Q: The target is a nucleotidyltransferase from an unclassified Nitratiruptor, possibly a single domain of it: MQQIIDTIVERFKNDSYLIILFGSYAAHKQHRDSNLDIYIVTKDNIFPNNWTQKSQIYLKYARKISDLQKIIPIDLIVHTQPMYKKFVELQSSFSKKIFQQGIVLWDAKLHKSG

The starting antibody Fv, with its heavy (HC) and light (LC) chains each numbered sequentially, is: VH: EVKLQQSGAELARPGTSVKLSCKASGYTDGPYYLQWIKQRPGQGLEWIGAVQLLFGNTRFSQKFKGKATLTADKSSSTAYMQLSSLSSEDSAVYFCARILSRFSKYLGPKLHYWGQGTSVTVSA VL: DIVMTQSQKFMSTSIGDRVSITCKASQNIGSFLAWYQQKPGQSPKLLIYSASNRATGVPDRFIGSESGTDFTLTISNMQSEDLADYFCQQVYSNIRAFGAGTKLELK

The predicted pose of the binder on its target:
Amino acid sequence: MQQIIDTIVERFKNDSYLIILFGSYAAHKQHRDSNLDIYIVTKDNIFPNNWTQKSQIYLKYARKISDLQKIIPIDLIVHTQPMYKKFVELQSSFSKKIFQQGIVLWDAKLHKSG
Amino acid sequence: EVKLQQSGAELARPGTSVKLSCKASGYTDGPYYLQWIKQRPGQGLEWIGAVQLLFGNTRFSQKFKGKATLTADKSSSTAYMQLSSLSSEDSAVYFCARILSRFSKYLGPKLHYWGQGTSVTVSA
Amino acid sequence: DIVMTQSQKFMSTSIGDRVSITCKASQNIGSFLAWYQQKPGQSPKLLIYSASNRATGVPDRFIGSESGTDFTLTISNMQSEDLADYFCQQVYSNIRAFGAGTKLELK
């Protein structure tokens, strides 16, 4: 498990503002068939206008881990920075699951080379 | 650069309350927890609990439930800890620190912050 | 709650020695353990995270290792600036816990 998470962060860190592990693996409630749930905030400052733009942003990340899908099912959620800010402000049960119970794996602001 | 600035020393009577503050500067938008730690003179570190600046969500050590109340003000990026029903056993230095998470390989080496500590003295 | 046990409260040593400080978890915590150094009048400083990874700026004489639920901080070639208190912390559970600490002193 640690090696899979390290691989995901290594592949995504340069394009990502924030990477969060959430769901059962973050809560110590995983079963054999549990998915690995990953939330990503990209470095993009745009709000997608249509499904095509949203899908292109998602596919950039999904393609990088297609080999890992053979080992464990991975659920990706990919947001741009404006989408992230809006999602935080909603304070839905789903956003709270990610932000209150999730584990931050990567934060670009905290890895600023200085 | 992230810094944690804690409030000044407190002198209190038994049975009263004090409220300590910990202000985070630099980076305030993330879903981070700030943890609180007690250290009595000449003794070890005791974990009290943590509060999330973003949502005010809390986690507590069983020992400190009922003694400590943790709150957060997102607009000022400040965490608060209120200690109630003070006794001599509450005399200690209290630290705030950014929580260190499980999968810290990429976050831990540069990013673990401690405040300077706040001394609380409870005397009759 | 998970209990972290540092069985030696004090350890006597000499400059240049190899010193090993131990910490035992009450359950399996994986590699989710940190080591801190604290000098008098100062806040604790992170030395080791994820059981074996040195934090930025920590000299390579500080070595973290693990075997099951037993964790060890080893200081090779001990220096005068290494005289301090050392604490382990489990970071496995959302409810954290520290060991009681080990004070490193000169013989």

A: Every structure and binding outcome here is a computed prediction, with no experiment behind it.

Q: What does HC N57Y + R102K do, in CDR-H2 and CDR-H3?

A: Predicted binding is about the same, so the start remains the running best. HC N57 touches target Q100, while the larger tyrosine also reaches K96 and F99. HC R102 hydrogen-bonds to target H28 and the A26 backbone, but lysine keeps only the contact with I103. A gain and a loss may be cancelling.

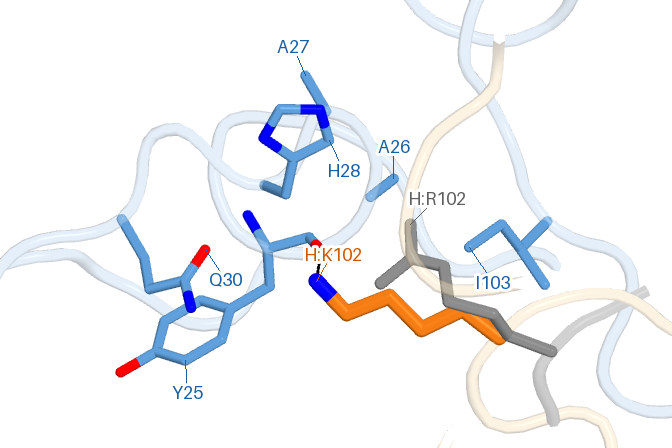
HC R102K near target A26, H28 and I103, with the old side chain gray, the new one orange and target residues blue. These views use one predicted model apiece and draw its polar contacts as dashes; some don't hold up in repeat predictions, and the text doesn't count them.

Q: How about HC Y33F + L107E, in CDR-H1 and CDR-H3?

A: The pair is predicted to be severely damaging, leaving no reliable binding pose. Phenylalanine lacks the hydroxyl that lets HC Y33 bond to the target's Q100 backbone. Glutamate puts a negative charge where HC L107 lies along the target strand from V104 to the acidic D107. Either could be responsible.

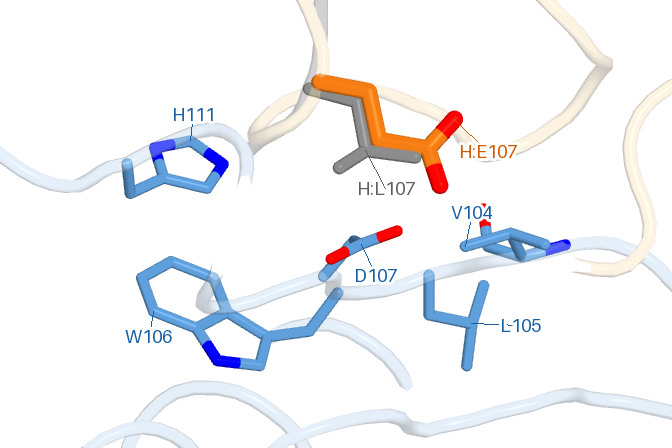
HC L107E with target V104, L105, W106 and D107.

Q: And HC F55D alone, in CDR-H2?

A: The modelled interface deteriorates drastically, and no dependable pose emerges. HC F55 rests against target V88, Q91, F99 and Q100. A short, charged aspartate probably cannot cover this partly hydrophobic patch and is costly to bury there.

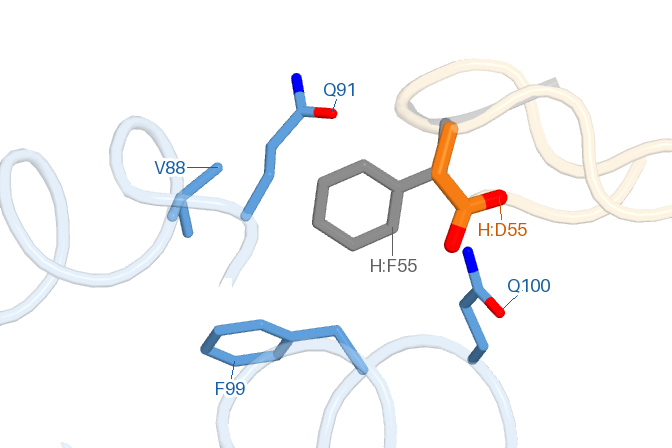
HC F55D, laid onto the earlier pose, with target V88, Q91, F99 and Q100.

Q: What happens with HC Y32R + Y33H + L111Y, across CDR-H1 and CDR-H3?

A: It scores far below the running best, with its placement uncertain. Originally, HC Y32 touches target V104 and hydrogen-bonds to D107, HC Y33 bonds to the Q100 backbone, and HC L111 meets L110. All are disturbed together, so the cause cannot be singled out.

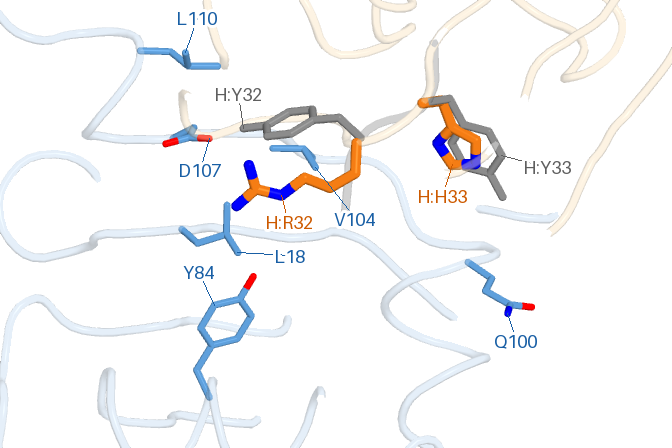
HC Y32R + Y33H, laid onto the earlier pose, with target Q100, V104 and D107.

Q: What about HC F55Y + S101V, in CDR-H2 and CDR-H3?

A: The modelled interface improves, and this becomes the running best. HC Y55 keeps the phenylalanine's contacts, adds target K96 and hydrogen-bonds to the V88 backbone. HC V101 settles against target I103, which serine only grazed. Both plausibly help, despite a lost salt bridge between HC K105 and target D6, but the credit cannot be divided.

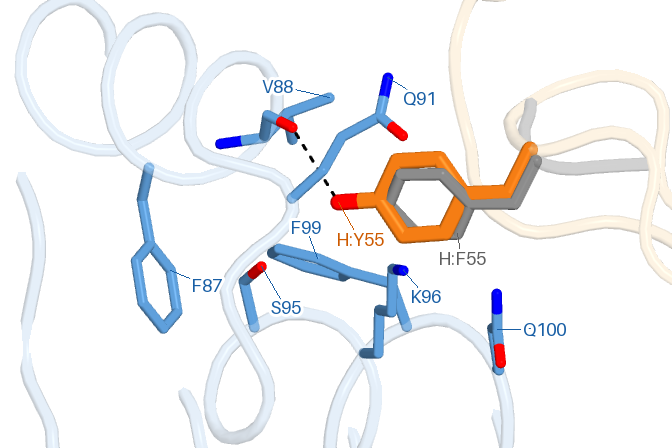
HC F55Y with target V88, Q91, K96, F99 and Q100.

Q: How does HC Y106V fare, in CDR-H3?

A: Predicted binding is weaker. Valine still touches target V9 and W106, but it loses the tyrosine's hydrogen bond to E10. Hydrophobic contact alone seems insufficient here.

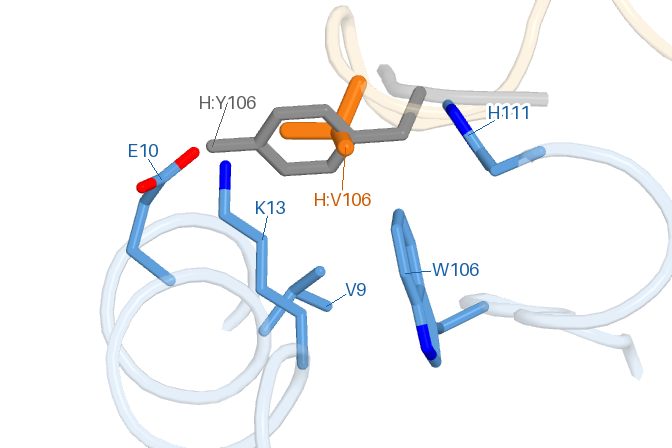
HC Y106V with target V9, E10 and W106.

Q: And HC L54A + Y55H + Y106V, which adds CDR-H2 replacements to that valine?

A: This scores far below the running best and yields no trustworthy pose. HC L54 and Y55 both cover target V88 and F99, and smaller side chains would probably leave that patch underfilled. HC Y106V is already unfavorable alone, and the separate effects of the other replacements are unknown.

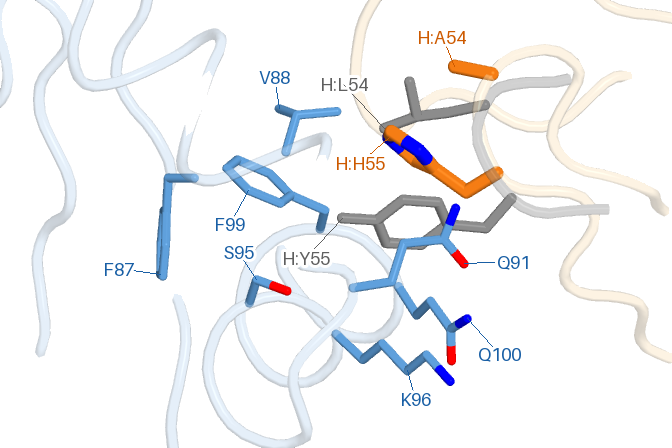
HC L54A + Y55H, laid onto the earlier pose, with target V88, Q91 and F99.

Q: What comes of HC L54I + Y55K + K105R, in CDR-H2 and CDR-H3?

A: Predicted binding is much weaker, with no convincing placement on the target. Lysine removes the HC Y55 ring from target V88 and F99, while isoleucine reshapes its neighbor on that patch. Arginine keeps the charge of HC K105, which touches target D6. Losing the ring is a plausible cause, though this trial does not isolate it.

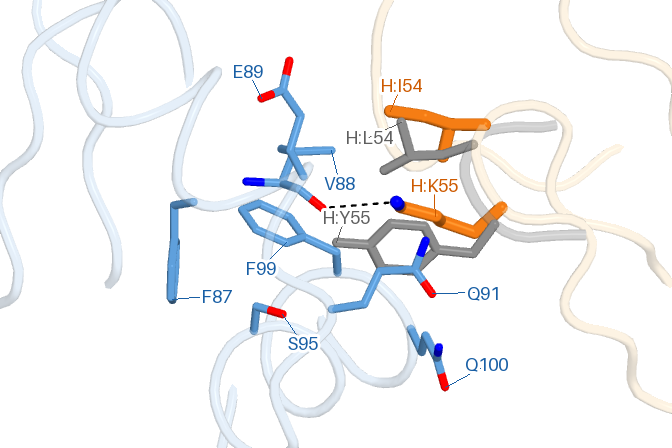
HC Y55K + L54I with target V88, Q91 and F99.

Q: What does HC Y55R do by itself?

A: The modelled interface deteriorates. Arginine hydrogen-bonds to target Q91, S95 and the backbones of V88 and L90, and it still touches F99. However, the tyrosine's packing against V88, Q91, K96 and Q100 disappears, and HC L54 loses target F99. The extra hydrogen bonds apparently cannot make up for a broad aromatic face.

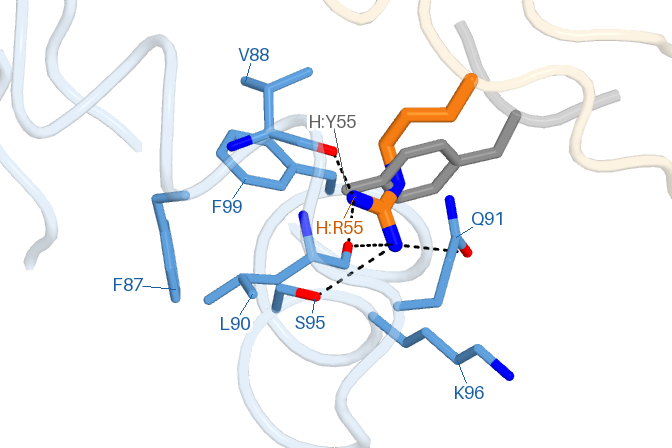
HC Y55R with target V88, L90, Q91, S95 and F99.

Q: How about HC N57F, in CDR-H2?

A: It is predicted to be advantageous and joins the running best. Asparagine touches only target Q100, whereas phenylalanine also meets K96, probably using the hydrocarbon stretches of those long polar side chains. Nearby, HC Y55 gives up target Q100 and gains a hydrogen bond to S95. This fits the idea that HC N57Y earlier offered a gain that HC R102K masked.

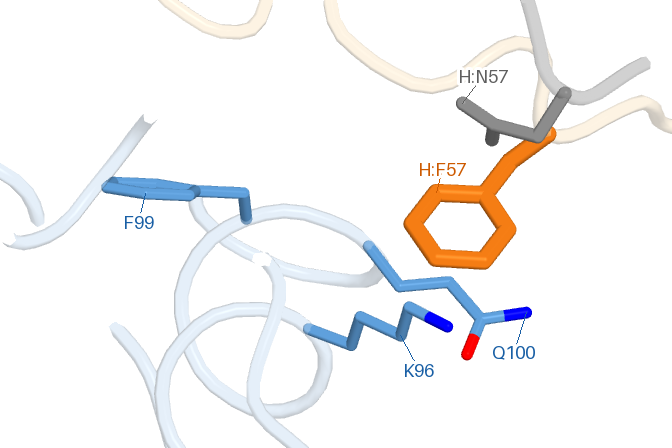
HC N57F with target K96, F99 and Q100.

Q: What is the effect of HC P31L + R102K, in CDR-H1 and CDR-H3?

A: The pair scores below the running best. HC L31 keeps the proline's contacts with target F99 and V104 but trades I20 for L18. HC K102 loses the arginine's hydrogen bonds to target H28 and the Y25 and A26 backbones, and merely brushes Q2. HC D29 also ends up near target D107, where like charges may repel. Either replacement could carry the cost.

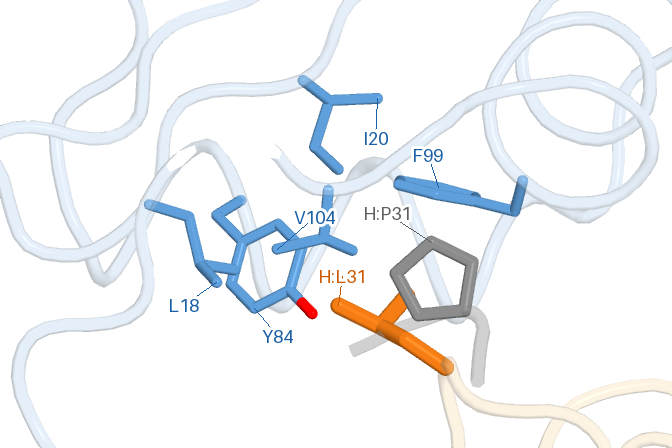
HC P31L with target L18, I20, F99 and V104.

Q: And HC Q52Y + F57V, both in CDR-H2?

A: They are predicted to be very damaging, and the pose becomes unreliable. HC Q52 hydrogen-bonds to the target's F99 backbone, where a bulky tyrosine may not fit. Valine also removes the HC F57 ring from target K96 and Q100, so there are two possible causes.

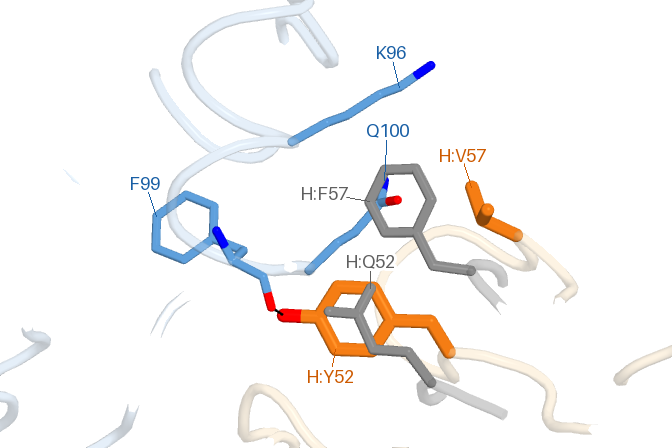
HC Q52Y + F57V with target K96, F99 and Q100.

Q: What about HC R102Q + L107P in CDR-H3, together with LC R96Y in CDR-L3?

A: Predicted binding is stronger, and all three enter the running best. HC Q102 gives up the arginine's hydrogen bonds and has no lasting hold on the target, while LC 96 makes no consistent contact before or after. HC P107 covers less than leucine, but keeps target V104 and L105 and adds a backbone hydrogen bond to H111.

Elsewhere in the loop, HC F103 regains target L105, HC S104 hydrogen-bonds to D6, and HC K105 forms a salt bridge with E10. Proline may favor a better-fitting loop shape, but no replacement can be credited individually.

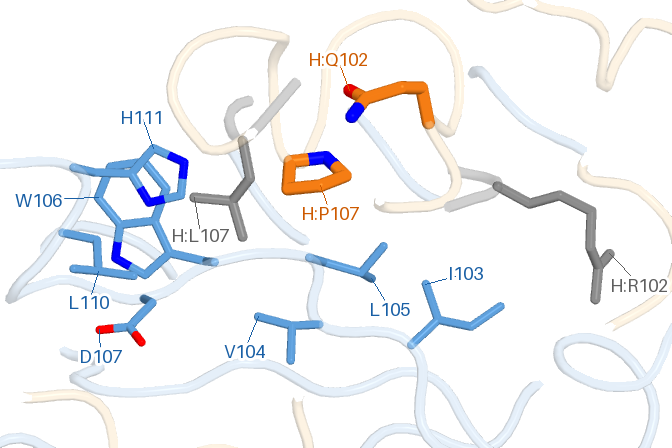
HC L107P + R102Q with target I103, V104, L105 and H111.

Q: What does HC T28E do, in CDR-H1?

A: It is predicted to be tolerated, with no clear gain, so threonine stays. HC T28 touches target L110, while glutamate finds no regular partner. That contact appears to contribute little.

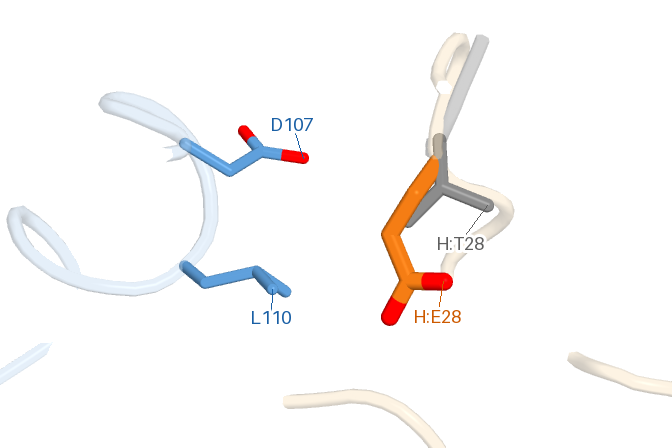
HC T28E with target D107 and L110.

Q: How does HC Y32R + Y55L + LC Y92H fare, across CDR-H1, CDR-H2 and CDR-L3?

A: The modelled interface deteriorates sharply and the pose shifts. HC R32 forms a salt bridge with target D107 but loses V104. HC L55 keeps target Q91 and F99, but loses V88, K96 and the tyrosine's hydrogen bonds. LC H92 only skims target H28, which LC Y92 held through packing and a backbone hydrogen bond. The salt bridge does not appear to offset these combined losses.

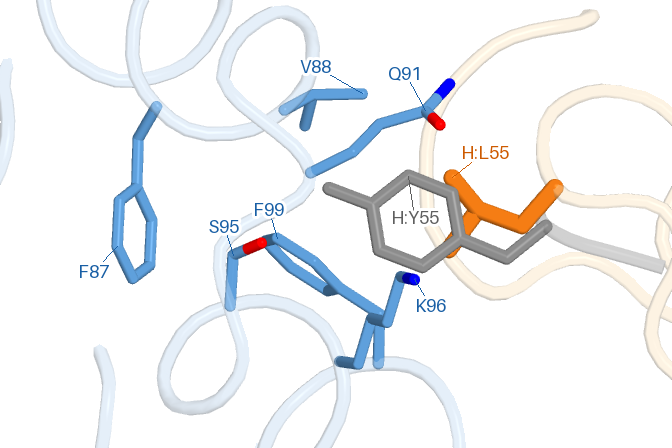
HC Y55L with target V88, Q91, S95, K96 and F99.

Q: What about HC Y106N, in CDR-H3?

A: Predicted binding is weaker. In the running best, HC Y106 lies against target D6, V9, E10 and W106 and hydrogen-bonds to E10 and K13. Asparagine hardly reaches V9 and W106, and the salt bridge from HC K105 to target E10 also goes. Taken with the valine result, this suggests the site needs both bulk and a far-reaching polar tip.

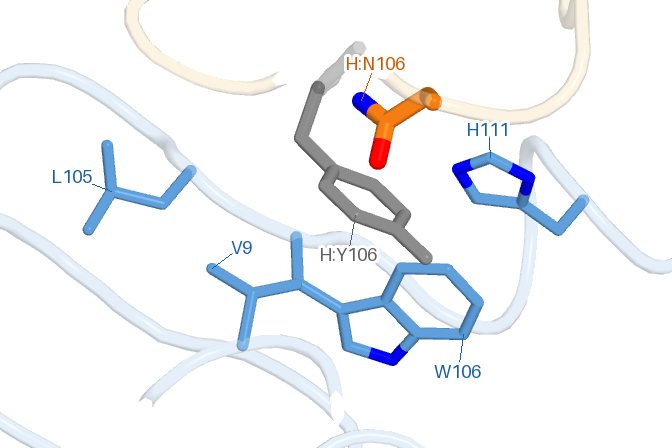
HC Y106N, with the old binder laid onto the new pose, beside target V9, L105, W106 and H111.

Q: And HC T28N + R59L + F103K, one in each heavy-chain CDR?

A: The combination scores far below the running best. HC N28 loses target L110, and HC L59 loses the arginine's hydrogen bond to the Q100 backbone. HC F103 sits among target I5, L21, I103 and L105, whereas lysine keeps only I103 and adds a backbone hydrogen bond to Q2. Since HC T28E was tolerated, the other two replacements are likelier causes, and a charge would suit that hydrophobic cluster poorly.

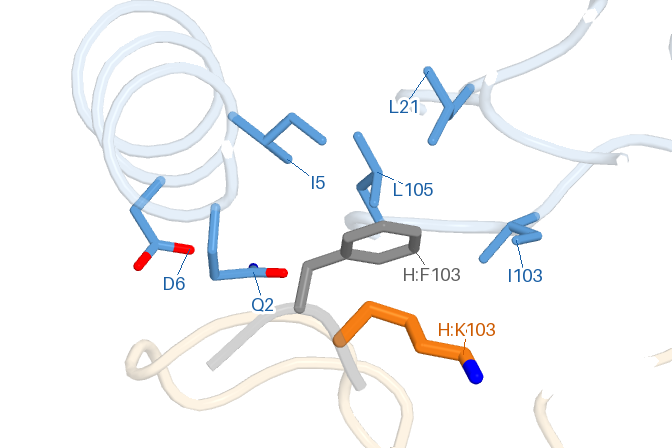
HC F103K with target Q2, I5, L21, I103 and L105.

Q: Which design is best overall?

A: It carries HC F55Y + N57F + S101V + R102Q + L107P + LC R96Y, and it scores far above the start, with a confidently predicted interface. Its sequence is: VH: EVKLQQSGAELARPGTSVKLSCKASGYTDGPYYLQWIKQRPGQGLEWIGAVQLLYGFTRFSQKFKGKATLTADKSSSTAYMQLSSLSSEDSAVYFCARILVQFSKYPGPKLHYWGQGTSVTVSA VL: DIVMTQSQKFMSTSIGDRVSITCKASQNIGSFLAWYQQKPGQSPKLLIYSASNRATGVPDRFIGSESGTDFTLTISNMQSEDLADYFCQQVYSNIYAFGAGTKLELK

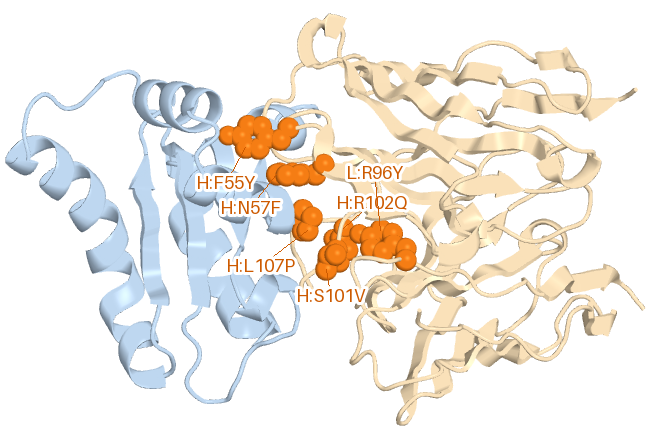
The final complex, with the target pale blue, the binder pale orange and the side chains that differ from the start as orange spheres.

Q: What does this target want from a binder?

A: The predictions favor aromatic coverage of the helical patch around target V88, K96, F99 and Q100. That means tyrosine at HC 55, whose hydroxyl adds hydrogen bonding, and phenylalanine at HC 57, with HC L54 alongside. They also favor tyrosine at HC 106, spanning target V9 and W106 while bonding to E10 and K13.

Other preferences are less certain because they come from combined replacements. The best model sets nonpolar HC P31, V101, F103 and P107 against the target's hydrophobic strand residues, with HC S104 and K105 meeting the acidic D6 and E10. It keeps HC Y33, Q52 and R59 bonded to the target backbone at F99 and Q100, HC Y32 at target V104 and D107, and LC Y92 at target H28. HC 28 seems permissive, and arginine at HC 102 is not essential.

The predictions argue against a charged side chain at HC 55, a smaller one at HC 106 and, more tentatively, charges at HC 103 or 107. Above all, they disfavor giving up a well-seated aromatic ring for extra polar contacts.